# Tuning a minibinder against a PaaI family thioesterase

The starting design is a 94-residue minibinder that rests its third helix and C-terminal loop against a PaaI family thioesterase from Alphaproteobacteria.

Target sequence: MTHDPIPMIQSIIDHPEMSDGAPPFTRRMGFDKYMRFTRVAVGEFDLEWTVEQELCHVDGFVQGGITVVVADVAQSFAFWSTSTTPEAYSTTDFHTRYLRPIRAGKVVRVESRVNNRSKRTAAIESRFMDSETGKLLAIVTGGWVVVERNIG

Starting binder sequence: ESLVSLIRRLVKVAKQPASKESDKETASLRKKIKKALLSGKAAKSDEAFAFRALRKIYKDAKKSGENKELEKHALKLLKLMQKELGFVAYDFFF

Predicted complex (target, then binder):
Amino acid sequence: MTHDPIPMIQSIIDHPEMSDGAPPFTRRMGFDKYMRFTRVAVGEFDLEWTVEQELCHVDGFVQGGITVVVADVAQSFAFWSTSTTPEAYSTTDFHTRYLRPIRAGKVVRVESRVNNRSKRTAAIESRFMDSETGKLLAIVTGGWVVVERNIG
Amino acid sequence: ESLVSLIRRLVKVAKQPASKESDKETASLRKKIKKALLSGKAAKSDEAFAFRALRKIYKDAKKSGENKELEKHALKLLKLMQKELGFVAYDFFF
């Protein structure tokens, strides 16, 4: 039997009101209010991030680390979309290029793509774009590793 | 009645205090949900929605301890879905 995560991820997109296993961290950070998951395909995951004032410096620009947190969430779904067996996985690294400031009140389209997936590793890139102008705001690349296979 | 509609009814029952009436409705819904799942007619995304809802219902009922019938029936449906439909309980953040 082939394990296919796409229907489960699609259900999360289609029925975001049904919280079923999200960690308390996502609720504490308000991500359930400010991230709208929009699209999945094998190796692809898109979300829209509404930038809340509480995540910004006093100058109205997002704390740079928060951009990485958003990428972590998005890339975990992109990784999951490539799984052919139930597996546990973790990040090994992130690299971030901050190209333009991200301001409170903006809606940011975050598009994540798996560049390479081997049996135990993946390289994933997230592109952060202003949803109104299309300008590229940041790029986050991540390294991912399977820490345990066949956990079901 | 569609699988999604049946599941939404169970979610609504799960928000109510346990009672003889809710126990009856839970048992009735479990039978209807089982039939809908085994019919093979539901879309895979609807089955995924059902699995997510049942996991939440089960986890909440187990944590509170206040609705043993709901906990039992939700677990039975989860085990059915794992055995017959190949679902795996899995946190999406690793």

On binder helix 3, A48, F51 and R52 gather around target M8, while R55 forms a salt bridge with target D20. The loop lies across target F77, W80 and P86, and R8 reaches from binder helix 1 to target H15 and E17. All structures and outcomes here are computed predictions, with nothing measured.

## The C-terminal loop

Round 1. What happens with F to W at position 93, in the binder's loop?

Result: The substitution is predicted to be advantageous and is kept. F93 only grazes target V73 and S76, whereas W93 packs against target P23 and F77 and hydrogen-bonds to target S76. The larger ring, with its NH donor, seems to reach this patch better. Elsewhere, binder K59 gains a salt bridge to target D20, and binder R52 loses a hydrogen bond to the target M18 backbone.

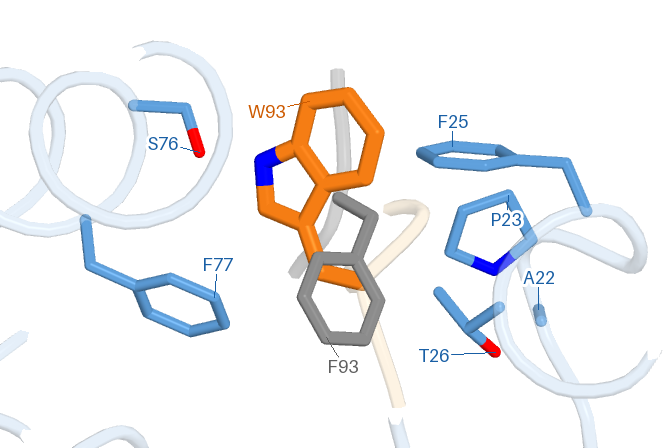
F to W at position 93, old binder overlaid on the new pose, with the old side chain gray, the new orange, and target residues including P23, S76 and F77 blue. In every panel, a dashed line is a polar contact in that particular model; the text goes by what most predictions agree on, which may be fewer bonds.

Round 2. How does Y to F at position 90 fare?

Result: It scores below the best design so far. Both rings lie against target W80, so the contacts do not explain why losing the hydroxyl matters.

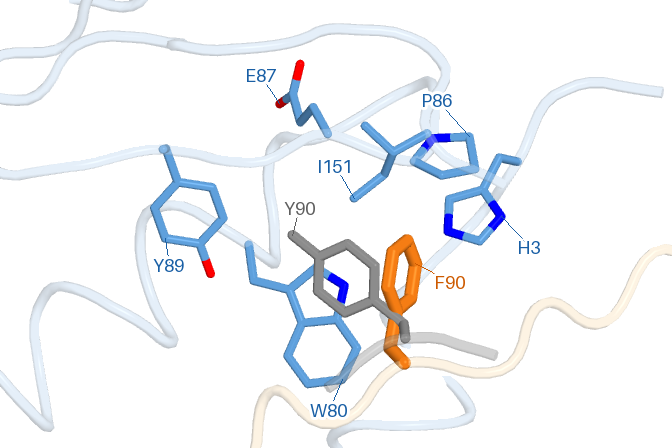
Y to F at position 90, near target W80, P86 and E87.

Round 3. What about W to Y at position 93?

Result: The change is predicted to be damaging. Tyrosine leans on target W80, giving up target P23, F77 and the hydrogen bond to S76. An aromatic ring alone is apparently not enough.

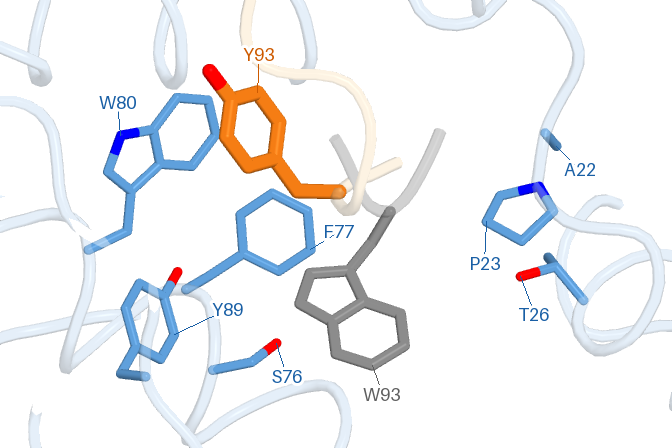
W to Y at position 93, with target P23, S76, F77 and W80.

## Helix 3 and the loop

Round 4. On helix 3, what does R to H at position 55 do?

Result: Histidine scores below arginine. Shorter and mostly uncharged, it loses the salt bridge to target D20. Binder K59 also lets go of that aspartate, and a new bridge from binder K56 apparently does not compensate.

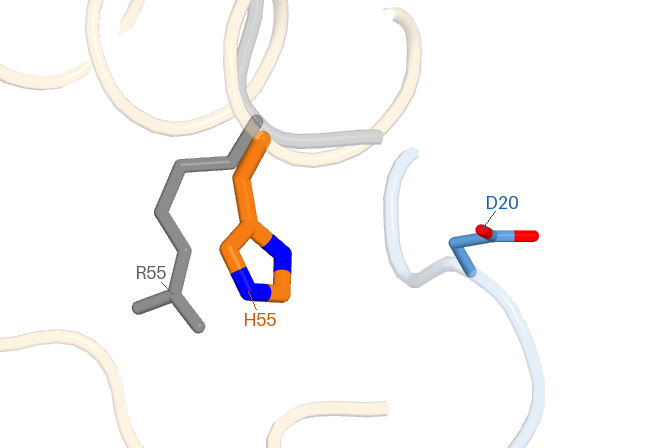
R to H at position 55, beside target D20.

Round 5. Back in the loop, what follows from W to S at position 93?

Result: Serine is predicted to be damaging. It only brushes target S76 and Y89, probably being too small to replace the packing against target P23 and F77. The binder shifts, losing salt bridges to target D20 while gaining one to target E17.

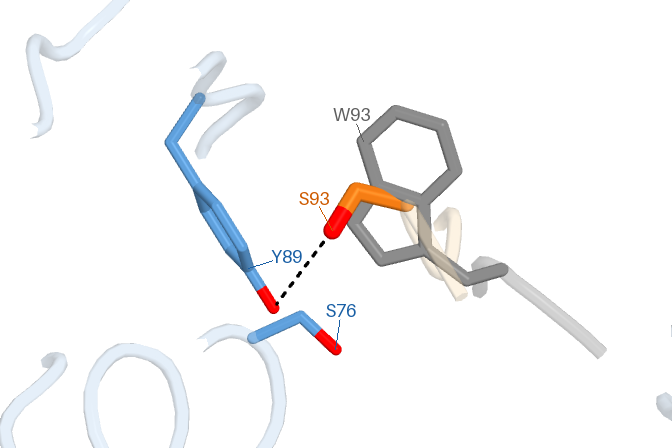
W to S at position 93, old binder overlaid on the new pose, near target S76 and Y89.

Round 6. How does helix 3 take R to V at position 52?

Result: Valine is predicted to be tolerated, scoring about level, and R52 stays. Arginine packs against target M8, S11, I12 and M18 and hydrogen-bonds to target S11 and H15. Valine loses those bonds but, in a shifted pose, touches target M8, I12 and S19. Nonpolar packing, including new contacts elsewhere, may make up the difference.

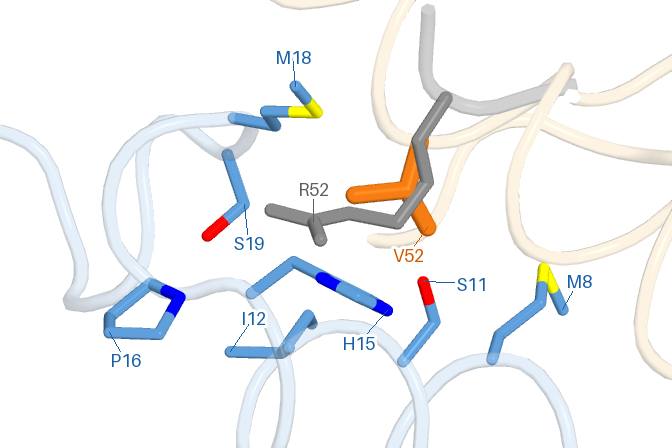
R to V at position 52, among target M8, S11, I12 and S19.

Round 7. And R to D at position 52?

Result: This scores far below the best design so far. The binder can no longer be placed reliably, so its new contacts are unknown. A plausible cause is a short, charged side chain facing target M8 and I12, where arginine and valine both supply nonpolar surface.

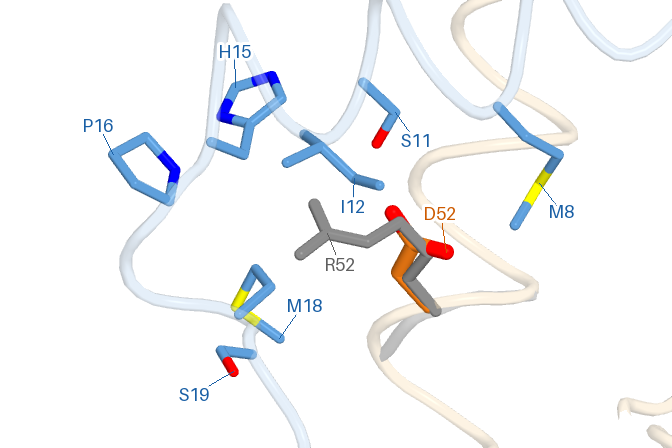
R to D at position 52, overlaid on the earlier pose, with target M8, I12 and M18.

Round 8. What comes of G to S at position 86, in the loop?

Result: The substitution is predicted to be severely damaging. Glycine hardly meets target M1, and the variant has no dependable pose, so contacts offer no explanation. The loop may need a backbone turn that glycine makes easily.

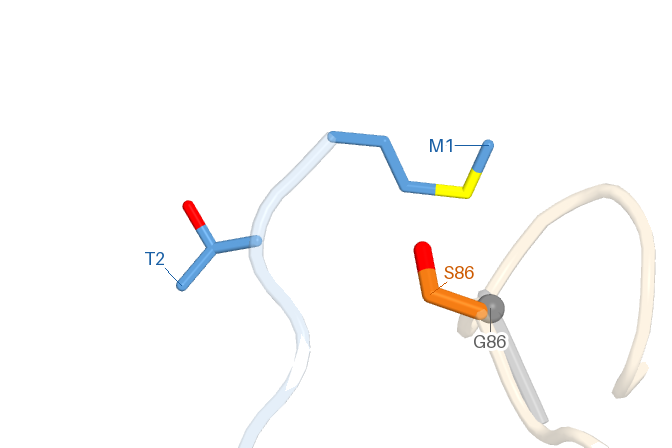
G to S at position 86, near target M1 and T2.

Round 9. What is the effect of Y to W at position 90?

Result: Tryptophan scores below tyrosine. It keeps target W80 and adds target H3, P5, S83, T85 and P86, but binder R55 and K59 lose their bridges to target D20, even as binder R8 gains one to target E17. Wider local contact may come at a cost elsewhere.

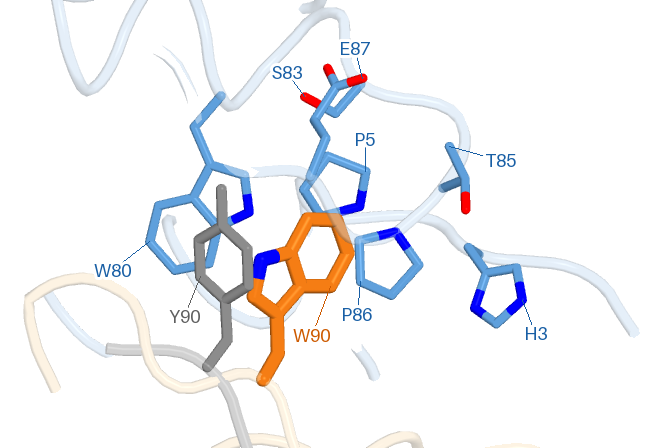
Y to W at position 90, with target H3, P5, W80 and P86.

Round 10. How does the loop respond to F to P at position 92?

Result: Proline is predicted to be advantageous and is carried forward with W93. By this stage F92 has no stable contact, whereas P92 sits against target W80 and Y89. Its ring restricts the backbone and may hold the loop in a suitable shape. The pose shifts too: binder V4, R8 and S45 gain contacts, while R55 loses its bridge to target D20.

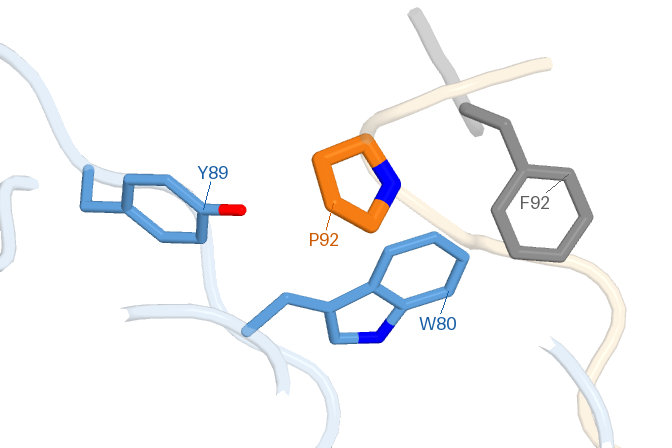
F to P at position 92, old binder overlaid on the new pose, beside target W80 and Y89.

## The face of helices 1 and 3

Round 11. What does A to Y at position 53 bring to helix 3?

Result: It scores below the best design so far. Alanine skims target M18 and tyrosine packs against it, so the contacts leave the decline unexplained.

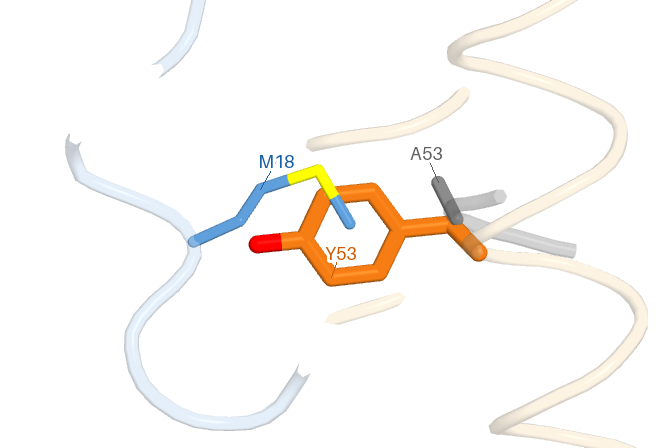
A to Y at position 53, beside target M18.

Round 12. On the same helix, how does F to L at position 51 fare?

Result: Leucine is predicted to be strongly damaging. F51 rests on target M8, while the variant finds no reliable placement. Both side chains are hydrophobic, which suggests that the reach or flat face of a ring matters against this methionine.

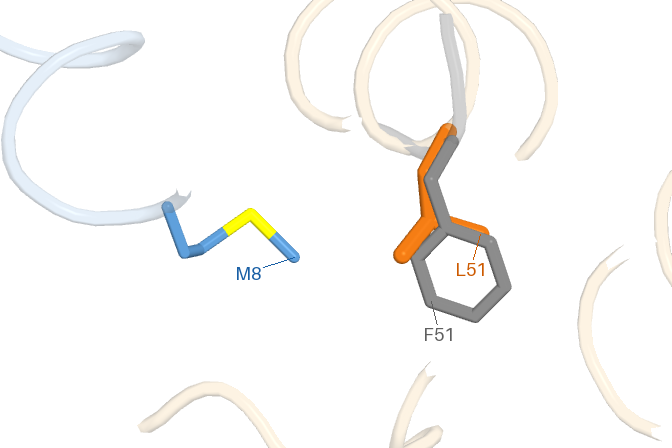
F to L at position 51, beside target M8.

Round 13. On helix 1, what about R to Q at position 8?

Result: The two score about the same, and R8 is retained. Glutamine gives up the salt bridge to target E17 and finds no lasting partner, so that bridge seems to contribute little.

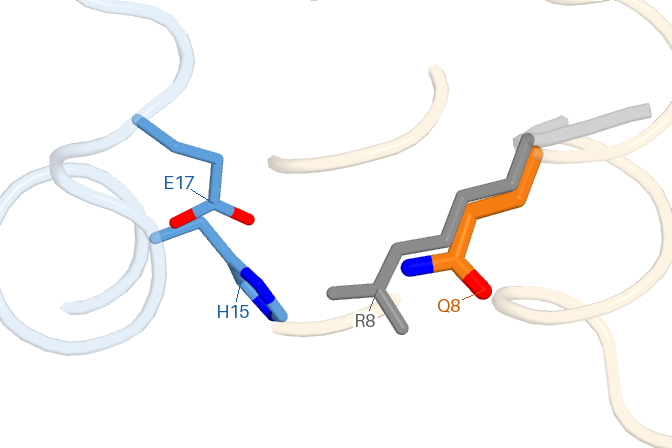
R to Q at position 8, near target H15 and E17.

Round 14. What happens with F to Y at position 51?

Result: Tyrosine is predicted to be tolerated, with no clear gain, so F51 remains. Either ring packs against target M8, supporting the idea that this spot prefers an aromatic side chain.

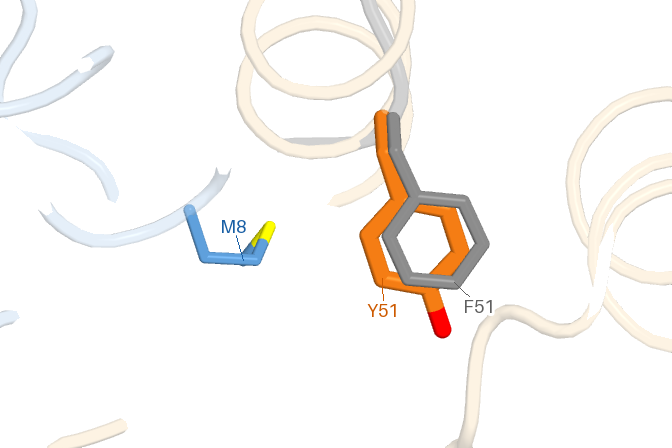
F to Y at position 51, next to target M8.

## The loop's tip

Round 15. With P92 in place, what does W to M at position 93 do?

Result: Methionine scores above tryptophan and is adopted. W93 now touches target A22, P23, T26, V73, F77 and W80, while M93 settles on target S76, F77 and W80. A long, flexible, nonpolar chain may fit here more comfortably than a rigid ring, while keeping the reach that serine lacks.

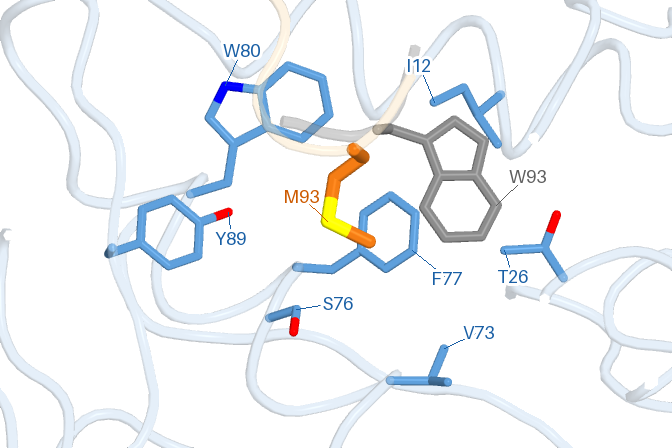
W to M at position 93, among target V73, S76, F77 and W80.

Round 16. What follows from F to Q at position 94?

Result: Glutamine is predicted to be advantageous and is kept. Phenylalanine packs against target I12, D20 and A22, whereas glutamine hydrogen-bonds to the backbone of target D20 and A22. An amide probably suits these polar backbone groups better than a ring does. Binder F49 also gains a backbone hydrogen bond to target S11.

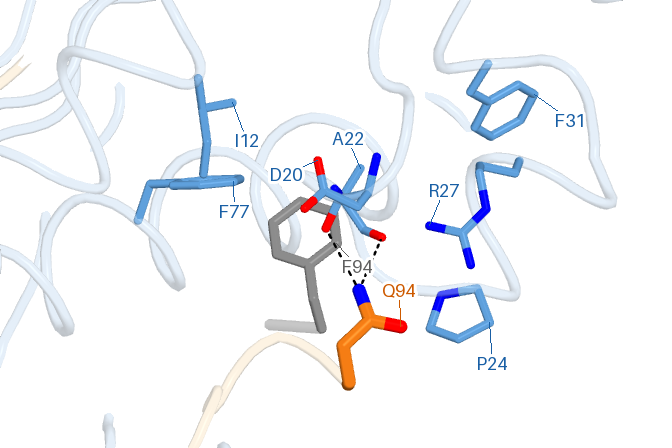
F to Q at position 94, with target I12, D20 and A22.

## The whole interface

The best design overall carries P92, M93 and Q94, and scores far above the start in the predictions.

Final binder sequence: ESLVSLIRRLVKVAKQPASKESDKETASLRKKIKKALLSGKAAKSDEAFAFRALRKIYKDAKKSGENKELEKHALKLLKLMQKELGFVAYDPMQ

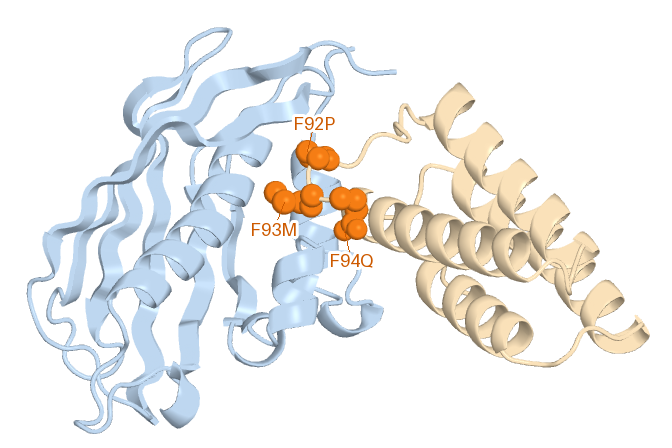
The final complex, with the target pale blue, the binder pale orange, and side chains that differ from the start as orange spheres.

On binder helix 3, the predictions favor an aromatic ring, F or Y, at position 51 against target M8. Position 52 appears to need nonpolar surface for target M8 and I12, which arginine or valine provides. Arginine at 55 pairs with target D20 in the final model, while the charge at position 8 on helix 1 looks dispensable.

In the binder's loop, they favor glycine at 86, tyrosine at 90 beside target P86, and proline at 92 against target W80 and Y89. Position 93 does best with a long nonpolar side chain reaching target S76 and F77, and position 94 with an amide that bonds to the target backbone.

The predictions argue most strongly against leucine at 51, aspartate at 52 and serine at 86. They also disfavor tyrosine at 53, histidine at 55, phenylalanine or tryptophan at 90, and serine or tyrosine at 93.